Client: A tyrosine on one of the target's helices offers its ring and hydroxyl to the binder, in a site that otherwise mixes aliphatic and polar side chains. The target is a YafQ family toxin of a type II toxin-antitoxin system from Campylobacterales.

Its sequence is: MLKLKIENSFKRDVKIAYKQGLKQDEIEPIIHKLLSQELLEPKYKDHKLQGDLKDFRECHIKPDLLLIYQVKQDSLHLVRIGSHSHLFK

The starting minibinder, of 89 residues, is: MAGLSGEEREEFERAAESLKGVAVRFAEMWVDIFVGSEKWSNERLARFVYKGAKKEVYKVLGETPDADEVLKKIRELIRRKVAEARAAR

Predicted starting complex, target first:
Amino acid sequence: MLKLKIENSFKRDVKIAYKQGLKQDEIEPIIHKLLSQELLEPKYKDHKLQGDLKDFRECHIKPDLLLIYQVKQDSLHLVRIGSHSHLFK
Amino acid sequence: MAGLSGEEREEFERAAESLKGVAVRFAEMWVDIFVGSEKWSNERLARFVYKGAKKEVYKVLGETPDADEVLKKIRELIRRKVAEARAAR
């Protein structure tokens, strides 16, 4: 099981998402599967990003709520969470 | 663990250890995220973390007396980790 590392950008993002109605049971099971290196169900549309972000992955916690994360060696890094427009403008 | 084979018992214990580890990581994560929130006591944070852990434990291990014993240990670990992580801030 991977180590969990939380980026400062994620801390800010997730507090906003929580105030906007994000529930623990919408995100914690996903993080648990990622920590365990299990495949996410297809509905989460988990995929690698391209270009300068090629070392990052994105999945859809909800249709309009994206999780940006990275797996490095032994660590899962939670990087950003938010709507597509928030994260990518 | 009445009625479990040796292999089933080993699988249960591996899953239980994984769930304990994840609960501790979520305790640290949520403390880290909410450390600047004066409205959240250690007890409120521990209850918040436990709520998520309970759902995951029952999902993975089932709602059985054996799973309830795992949950008693998890509750203890969460309370301790929340207090430790908060004090380190």
């Amino acid at each position: 099981m991977l180590k969990l590392k939380i980026e400062n950008s994620f801390k800010r993002d997730v507090k906003i998402a929580y105030k906007q109605g994000l529930k623990q049971d919408e995100i914690e099971p996903i993080i648990h599967k990622l920590l365990s290196q299990e495949l996410l169900e297809p509905k989460y549309k988990d995929h690698k990003l391209q270009g300068d972000l090629k070392d990052f992955r994105e999945c859809h916690i909800k249709p309009d709520l994206l999780l940006i994360y990275q797996v490095k060696q032994d660590s899962l890094h939670l990087v950003r969470i938010g709507s597509h427009s928030h994260l990518f403008k | 663990m009445a009625g479990l084979s040796g292999e089933e018992r080993e699988e249960f214990e591996r899953a239980a250890e994984s769930l304990k580890g994840v609960a501790v990581r979520f305790a640290e994560m949520w403390v880290d995220i909410f450390v600047g929130s004066e409205k959240w006591s250690n007890e409120r944070l521990a209850r918040f973390v436990y709520k998520g852990a309970k759902k995951e434990v029952y999902k993975v291990l089932g709602e059985t007396p054996d799973a309830d014993e795992v949950l008693k240990k998890i509750r203890e670990l969460i309370r301790r980790k929340v207090a430790e992580a908060r004090a380190a801030r």

Consultant: The structures and the effects on binding all come from a prediction model, so they are presumably fair guesses, but none is measured. Each mutant is compared with the parent, meaning the best design so far, and every substitution is in the binder.

Client: Binder M29, in helix 1, rests against target L4, I6 and I31. Should I prioritize M29Y when choosing binders to make?

Consultant: No, predicted binding falls sharply. The mutant has no reliable placement on the target. A flexible methionine probably fits among these aliphatic residues in a way that a bulky, rigid ring cannot.

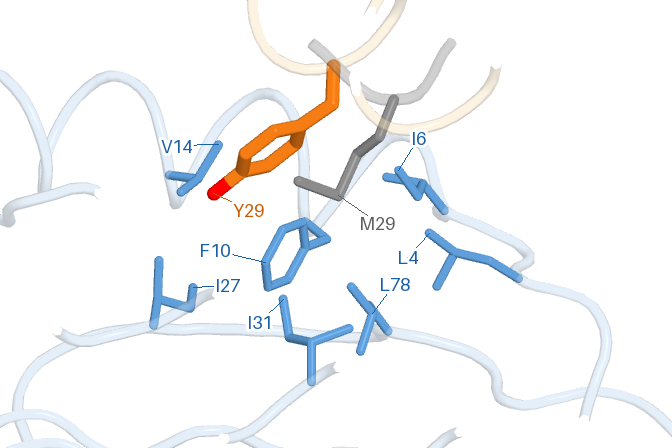
M29Y, with the old side chain gray, the new one orange and target residues, including L4, I6 and I31, blue. Here and below, any dashes link polar atoms that lie close in one sampled model; the description keeps to bonds found in a majority of the models.

Client: Binder F26, also in helix 1, lies against target E28 and I31. Does F26N retain, exceed or fall short of the parent's binding?

Consultant: It is predicted to fall far short. Asparagine hydrogen-bonds to target E28 and H32 but leaves I31, and the binder shifts, losing contacts with target M1 and L2. Polar bonds seem a poor exchange for nonpolar packing here.

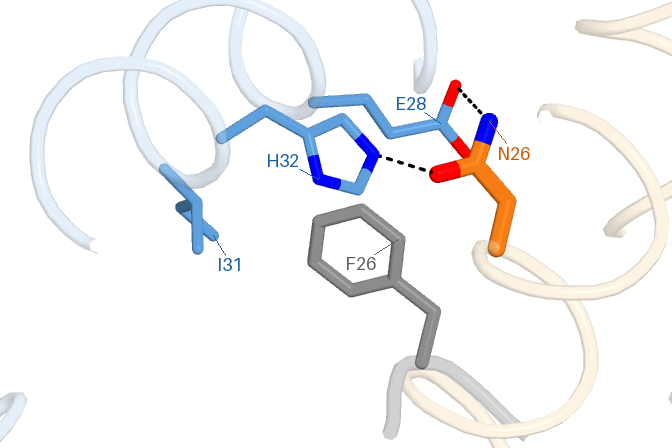
F26N beside target E28, I31 and H32.

Client: Binder F48, in helix 2, touches target Y18 and Q24, with a backbone hydrogen bond to Q24. Briefly, F48D and binding?

Consultant: No real effect is predicted, so the parent stays. Aspartate trades those contacts for a hydrogen bond to target Y18, while binder W30 gains packing with target Q24 and I27. The gains may offset the loss of the ring.

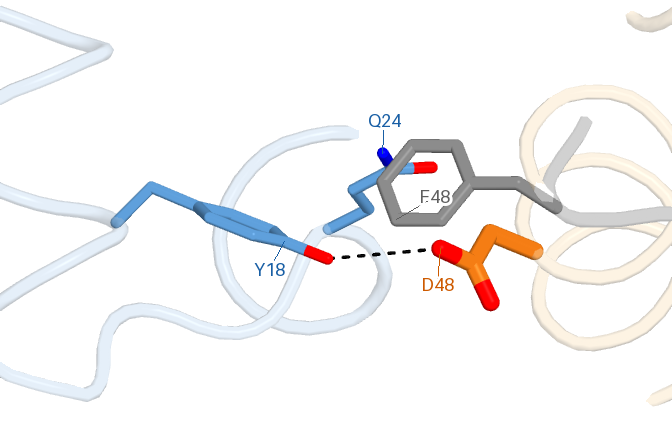
F48D with target Y18 and Q24.

Client: Would M29I, K51M and A53I together tighten or loosen the grip? Binder M29 meets target L4, I6 and I31, while K51 and A53 in binder helix 2 only graze target Q24 and E28, respectively.

Consultant: Loosen it, in the model. Binder I29 keeps only target L4, and the other two positions remain marginal. A shorter, branched side chain may not span the hydrophobic patch, though no substitution can be blamed alone.

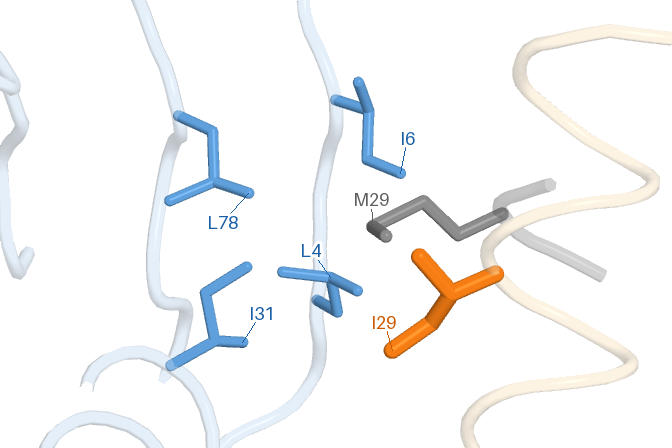
M29I among target L4, I6, I31 and L78.

Client: Should I prioritize K51L alone, at the lysine that brushes target Q24?

Consultant: No, expected binding falls. Leucine makes the same glancing contact, so the contacts don't explain the loss.

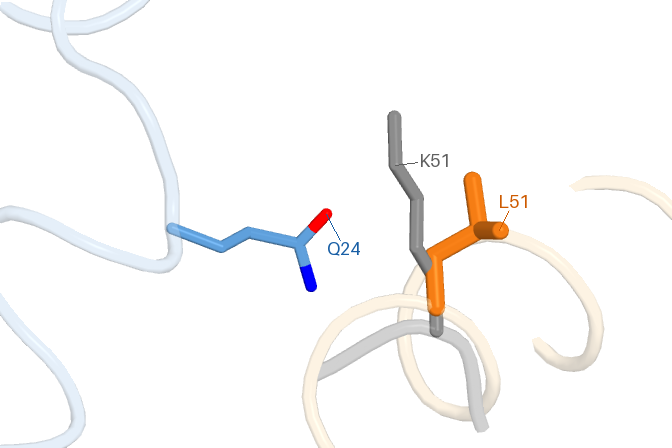
K51L near target Q24.

Client: Binder V35, in the loop after helix 1, has no consistent contact with the target. How does V35P compare with the parent?

Consultant: It far exceeds it in predicted binding and becomes the new parent. Proline has no consistent contact here either, but binder R25 gains a hydrogen bond to the backbone of target M1 and packing with target L35. Proline restricts the backbone, so it may favor a loop shape that seats helix 1 better.

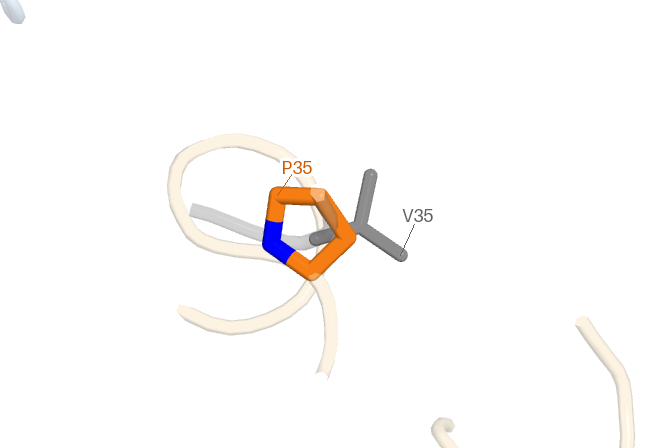
V35P, with no target residue near enough to be drawn.

Client: At the end of binder helix 1, D32 touches target I6 and forms a salt bridge with K11. Binder I33 meets target I6, V14 and K15, and binder F34, in the loop, meets target Y18. Briefly, what do D32Q, I33V and F34L do to binding?

Consultant: They improve it in the prediction, and this mutant is now the parent. The glutamine touches target I6 and hydrogen-bonds to K11, the valine meets target K11 and V14, and the leucine keeps target Y18. Binder W30 also gains target Q24 and I27, and binder P35 gains target K15. Smaller hydrophobic side chains may let this stretch settle closer, but the credit belongs to the set.

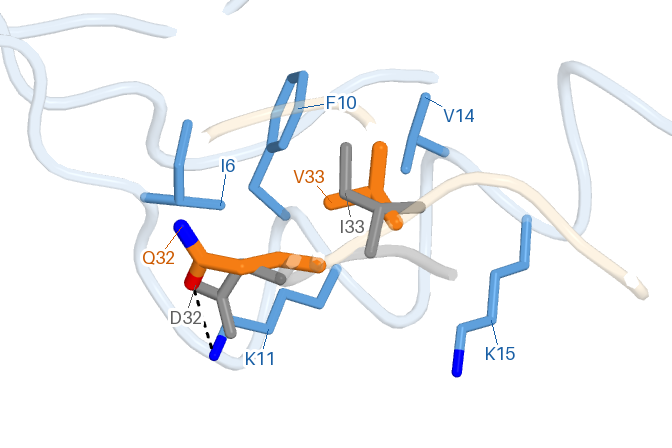
I33V and D32Q with target I6, K11, V14 and K15.

Client: Binder F48 now contacts just target Q24. Would F48R tighten or loosen the grip?

Consultant: It is expected to loosen it. Arginine keeps the backbone bond to target Q24 and adds a hydrogen bond to Y18, but no longer packs against Q24. Since aspartate is tolerated in the starting design, the trouble may be arginine's length or positive charge rather than polarity itself.

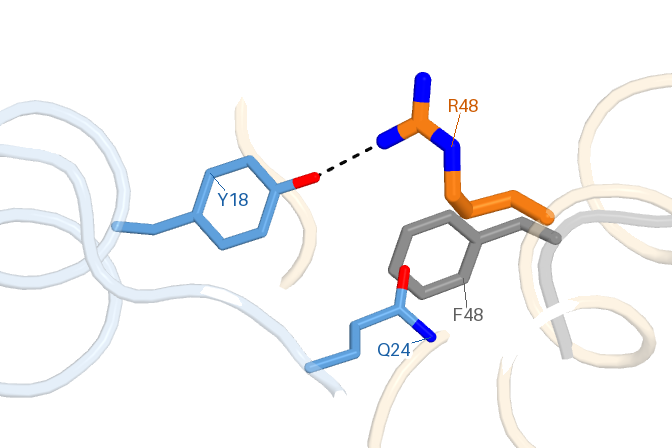
F48R with target Y18 and Q24.

Client: In this parent, binder P35 sits against target K15 and Y18. Does P35Q deserve priority?

Consultant: No, computed binding falls. Glutamine only skims target K15, and binder W30 loses target Q24 and I27. Both proline's packing and its effect on the loop's shape may be missed.

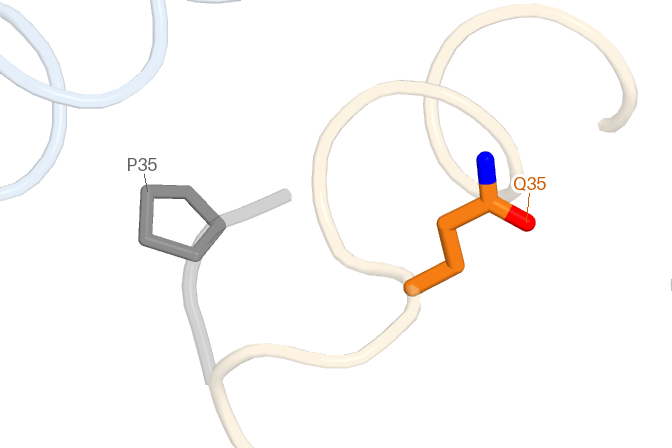
P35Q, with the old binder laid onto the new pose and no target residue near enough to be drawn.

Client: Binder G21, in helix 1, hardly reaches target M1. Binder F26 covers target E28 and I31, and binder P35 meets target K15 and Y18. Does a mutant with G21E, F26L and P35G retain, exceed or fall short of the parent's binding?

Consultant: It roughly retains it in the model, and the parent stays. Glutamate packs against target M1, leucine keeps both of phenylalanine's partners, and glycine makes no lasting contact. Leucine seems to supply the nonpolar surface that asparagine lacks. Glycine may accommodate the loop's turn, or the other substitutions may hide a cost.

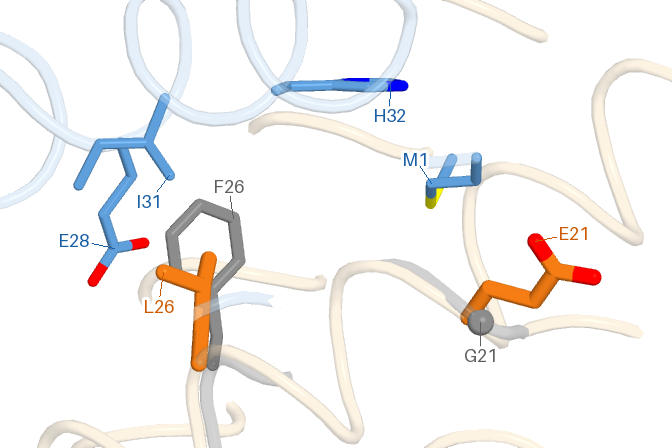
F26L and G21E with target M1, E28, I31 and H32.

Client: Briefly, F26L, L34F and G52A, and binding? Binder F26 touches target E28 and I31, binder L34 touches target Y18, and G52 in binder helix 2 grazes target Q24 and E28.

Consultant: They impair predicted binding. Positions 26 and 34 keep their partners and alanine meets target Q24, but binder W30 loses target Q24 and I27, and binder Q32 loses its hydrogen bond to target K11. Added bulk at 34 or 52 may disturb the fit, though neither is isolated.

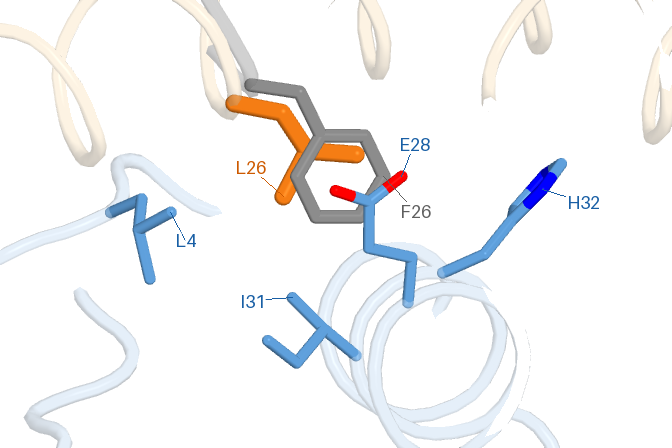
F26L with target L4, E28, I31 and H32.

Client: Binder E56, in helix 2, leans on target H32 and hydrogen-bonds to it. Would E56L tighten or loosen the grip?

Consultant: Neither, by the prediction, so it is not carried forward. Leucine still lies against target H32, which suggests the hydrogen bond is dispensable.

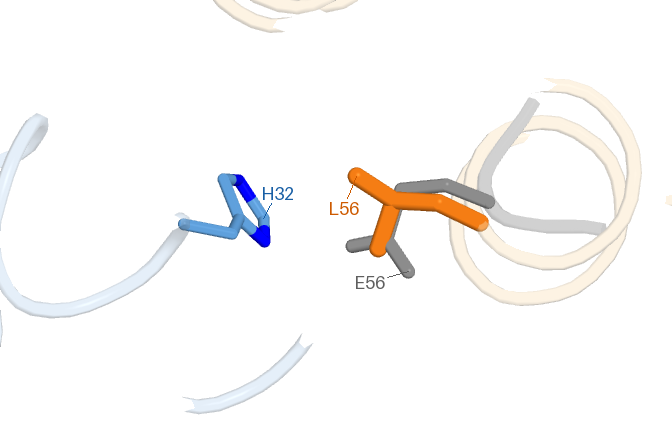
E56L beside target H32.

Client: Binder R25, in helix 1, lies along target M1, L4 and L35 and hydrogen-bonds to the backbone of target L2. Binder F48 and E56 contact target Q24 and H32, respectively. Should I prioritize R25K with F48L and E56P?

Consultant: No, predicted binding drops steeply. The binder shifts, and lysine keeps only target L4, while positions 48 and 56 still reach their partners. Proline may distort helix 2, and lysine lacks arginine's broad, flat tip; either could contribute.

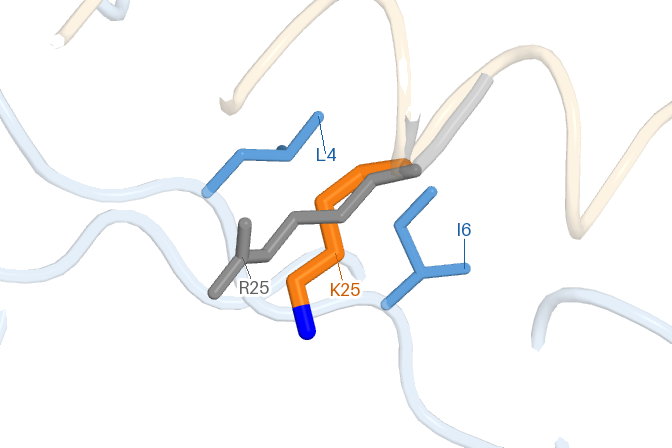
R25K with target L4 and I6, the old binder laid onto the new pose.

Client: How does R25Y alone compare with the parent, replacing the same arginine at target M1, L2, L4 and L35?

Consultant: It retains about the same modelled binding, and the parent is unchanged. Tyrosine gives up the bond to target L2 but covers target M1, K3, L4 and L35. Broad packing seems able to stand in for the charge and hydrogen bond.

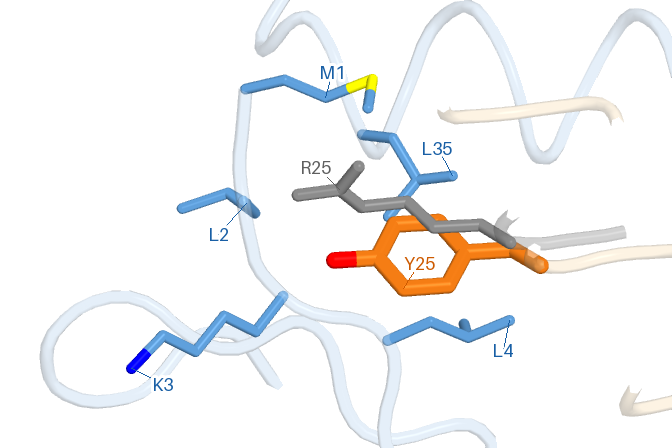
R25Y with target M1, L2, K3, L4 and L35.

Client: Binder F26 meets target E28 and I31, binder M29 meets target I6 and I31, and binder V33 meets target K11 and V14. In brief, what do F26K, M29V and V33Y do?

Consultant: They severely impair predicted binding, and no trustworthy complex emerges. A charge beside target I31, a shorter side chain at binder 29 and a larger one at 33 could each spoil the hydrophobic fit.

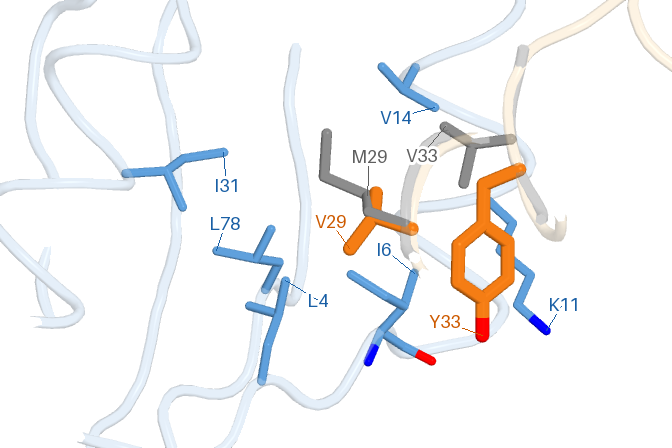
V33Y and M29V laid onto the parent's pose, with target L4, I6, K11, V14 and I31.

Client: Binder V22, in helix 1, touches target M1 and H32. Binder V33 touches target K11 and V14, and binder L34 touches target Y18. Would V22S, V33Y and L34Y tighten or loosen the grip?

Consultant: Loosen it greatly, the model predicts. Serine hydrogen-bonds to target H32 but leaves M1. Binder Y33 hydrogen-bonds to target K11 but leaves V14, and binder Y34 stays on target Y18. Binder W30 loses target Q24 and I27. The two rings may crowd this end of the helix while serine removes nonpolar contact further along.

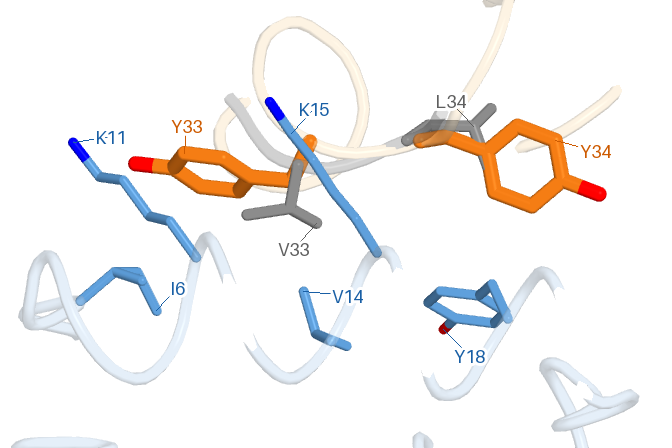
V33Y and L34Y with target I6, K11, V14, K15 and Y18.

Client: Should I prioritize R25V, F26K and L34I? The arginine contacts target M1, L2, L4 and L35, the phenylalanine target E28 and I31, and the leucine target Y18.

Consultant: No, expected binding falls a long way, with no dependable pose to inspect. Both mutants carrying F26K behave this way, which casts suspicion on the lysine without isolating it. Valine may also be too short to replace arginine.

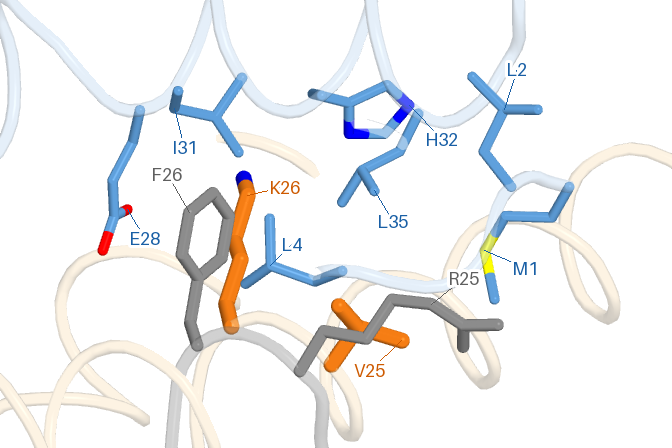
R25V and F26K with target M1, L4, E28, I31 and L35.

Client: Take R25L, P35E and F48H. The arginine has those same contacts, the proline meets target K15 and Y18, and the phenylalanine meets target Q24. Does this mutant retain, exceed or fall short of the parent's binding?

Consultant: It falls far short in the prediction. Leucine keeps target L4 and L35 but loses M1 and L2, and glutamate finds no stable partner. Histidine hydrogen-bonds to target Y18 and Q24, apparently without making up for the losses.

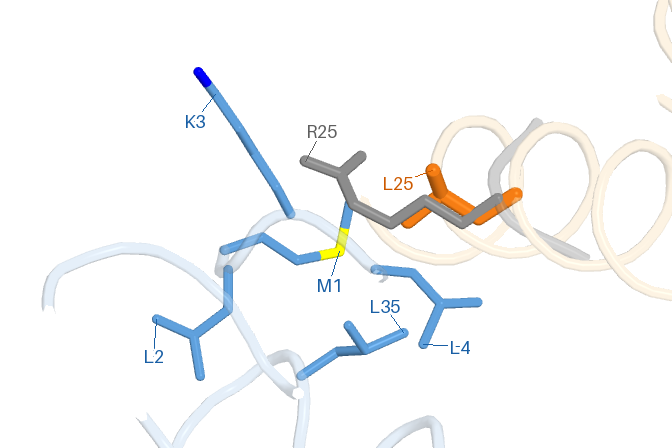
R25L with target M1, L2, K3, L4 and L35.

Client: Which design comes out best overall?

Consultant: The one carrying V35P, D32Q, I33V and F34L. It is predicted to bind far better than the start, with a confidently modelled interface.

Its sequence is: MAGLSGEEREEFERAAESLKGVAVRFAEMWVQVLPGSEKWSNERLARFVYKGAKKEVYKVLGETPDADEVLKKIRELIRRKVAEARAAR

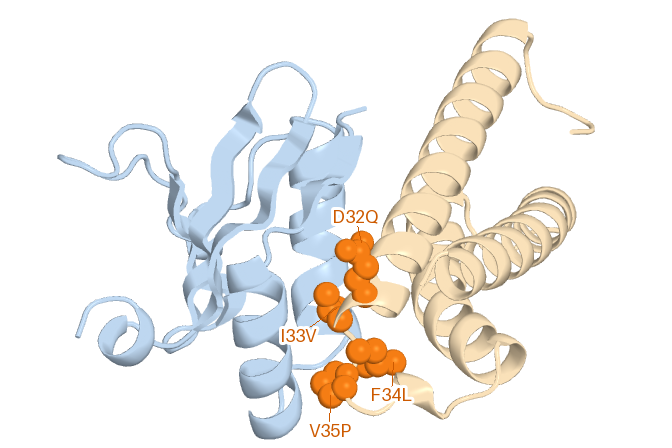
The whole final complex, with the target pale blue, the binder pale orange and side chains that differ from the start as orange spheres.

Client: What does this target want from a binder?

Consultant: The predictions favor a helix that lays nonpolar side chains over target I6 and I31: flexible methionine at binder 29 and phenylalanine at 26, where leucine may also serve. Binder 25 suits a large side chain, arginine or tyrosine, that spans target M1, L4 and L35. Binder V22 adds packing with target M1 and H32. Binder W30 hydrogen-bonds to target E28 and binder K55 pairs with target D25, though neither is varied.

Toward target K11, V14 and Y18, they favor binder Q32, V33 and L34 as a group, followed by proline in the loop. Helix 2 allows some latitude, with aspartate tolerated at 48 in the starting design and leucine at 56, although R48 and L51 each lower predicted binding.

The predictions argue against tyrosine at binder 29 and asparagine at 26. From combined substitutions, and so less firmly, they also disfavor lysine at 26, short branched residues at 25 or 29, tyrosine at 33 and proline within helix 2. Extra hydrogen bonds generally appear a poor trade for the nonpolar packing of helix 1.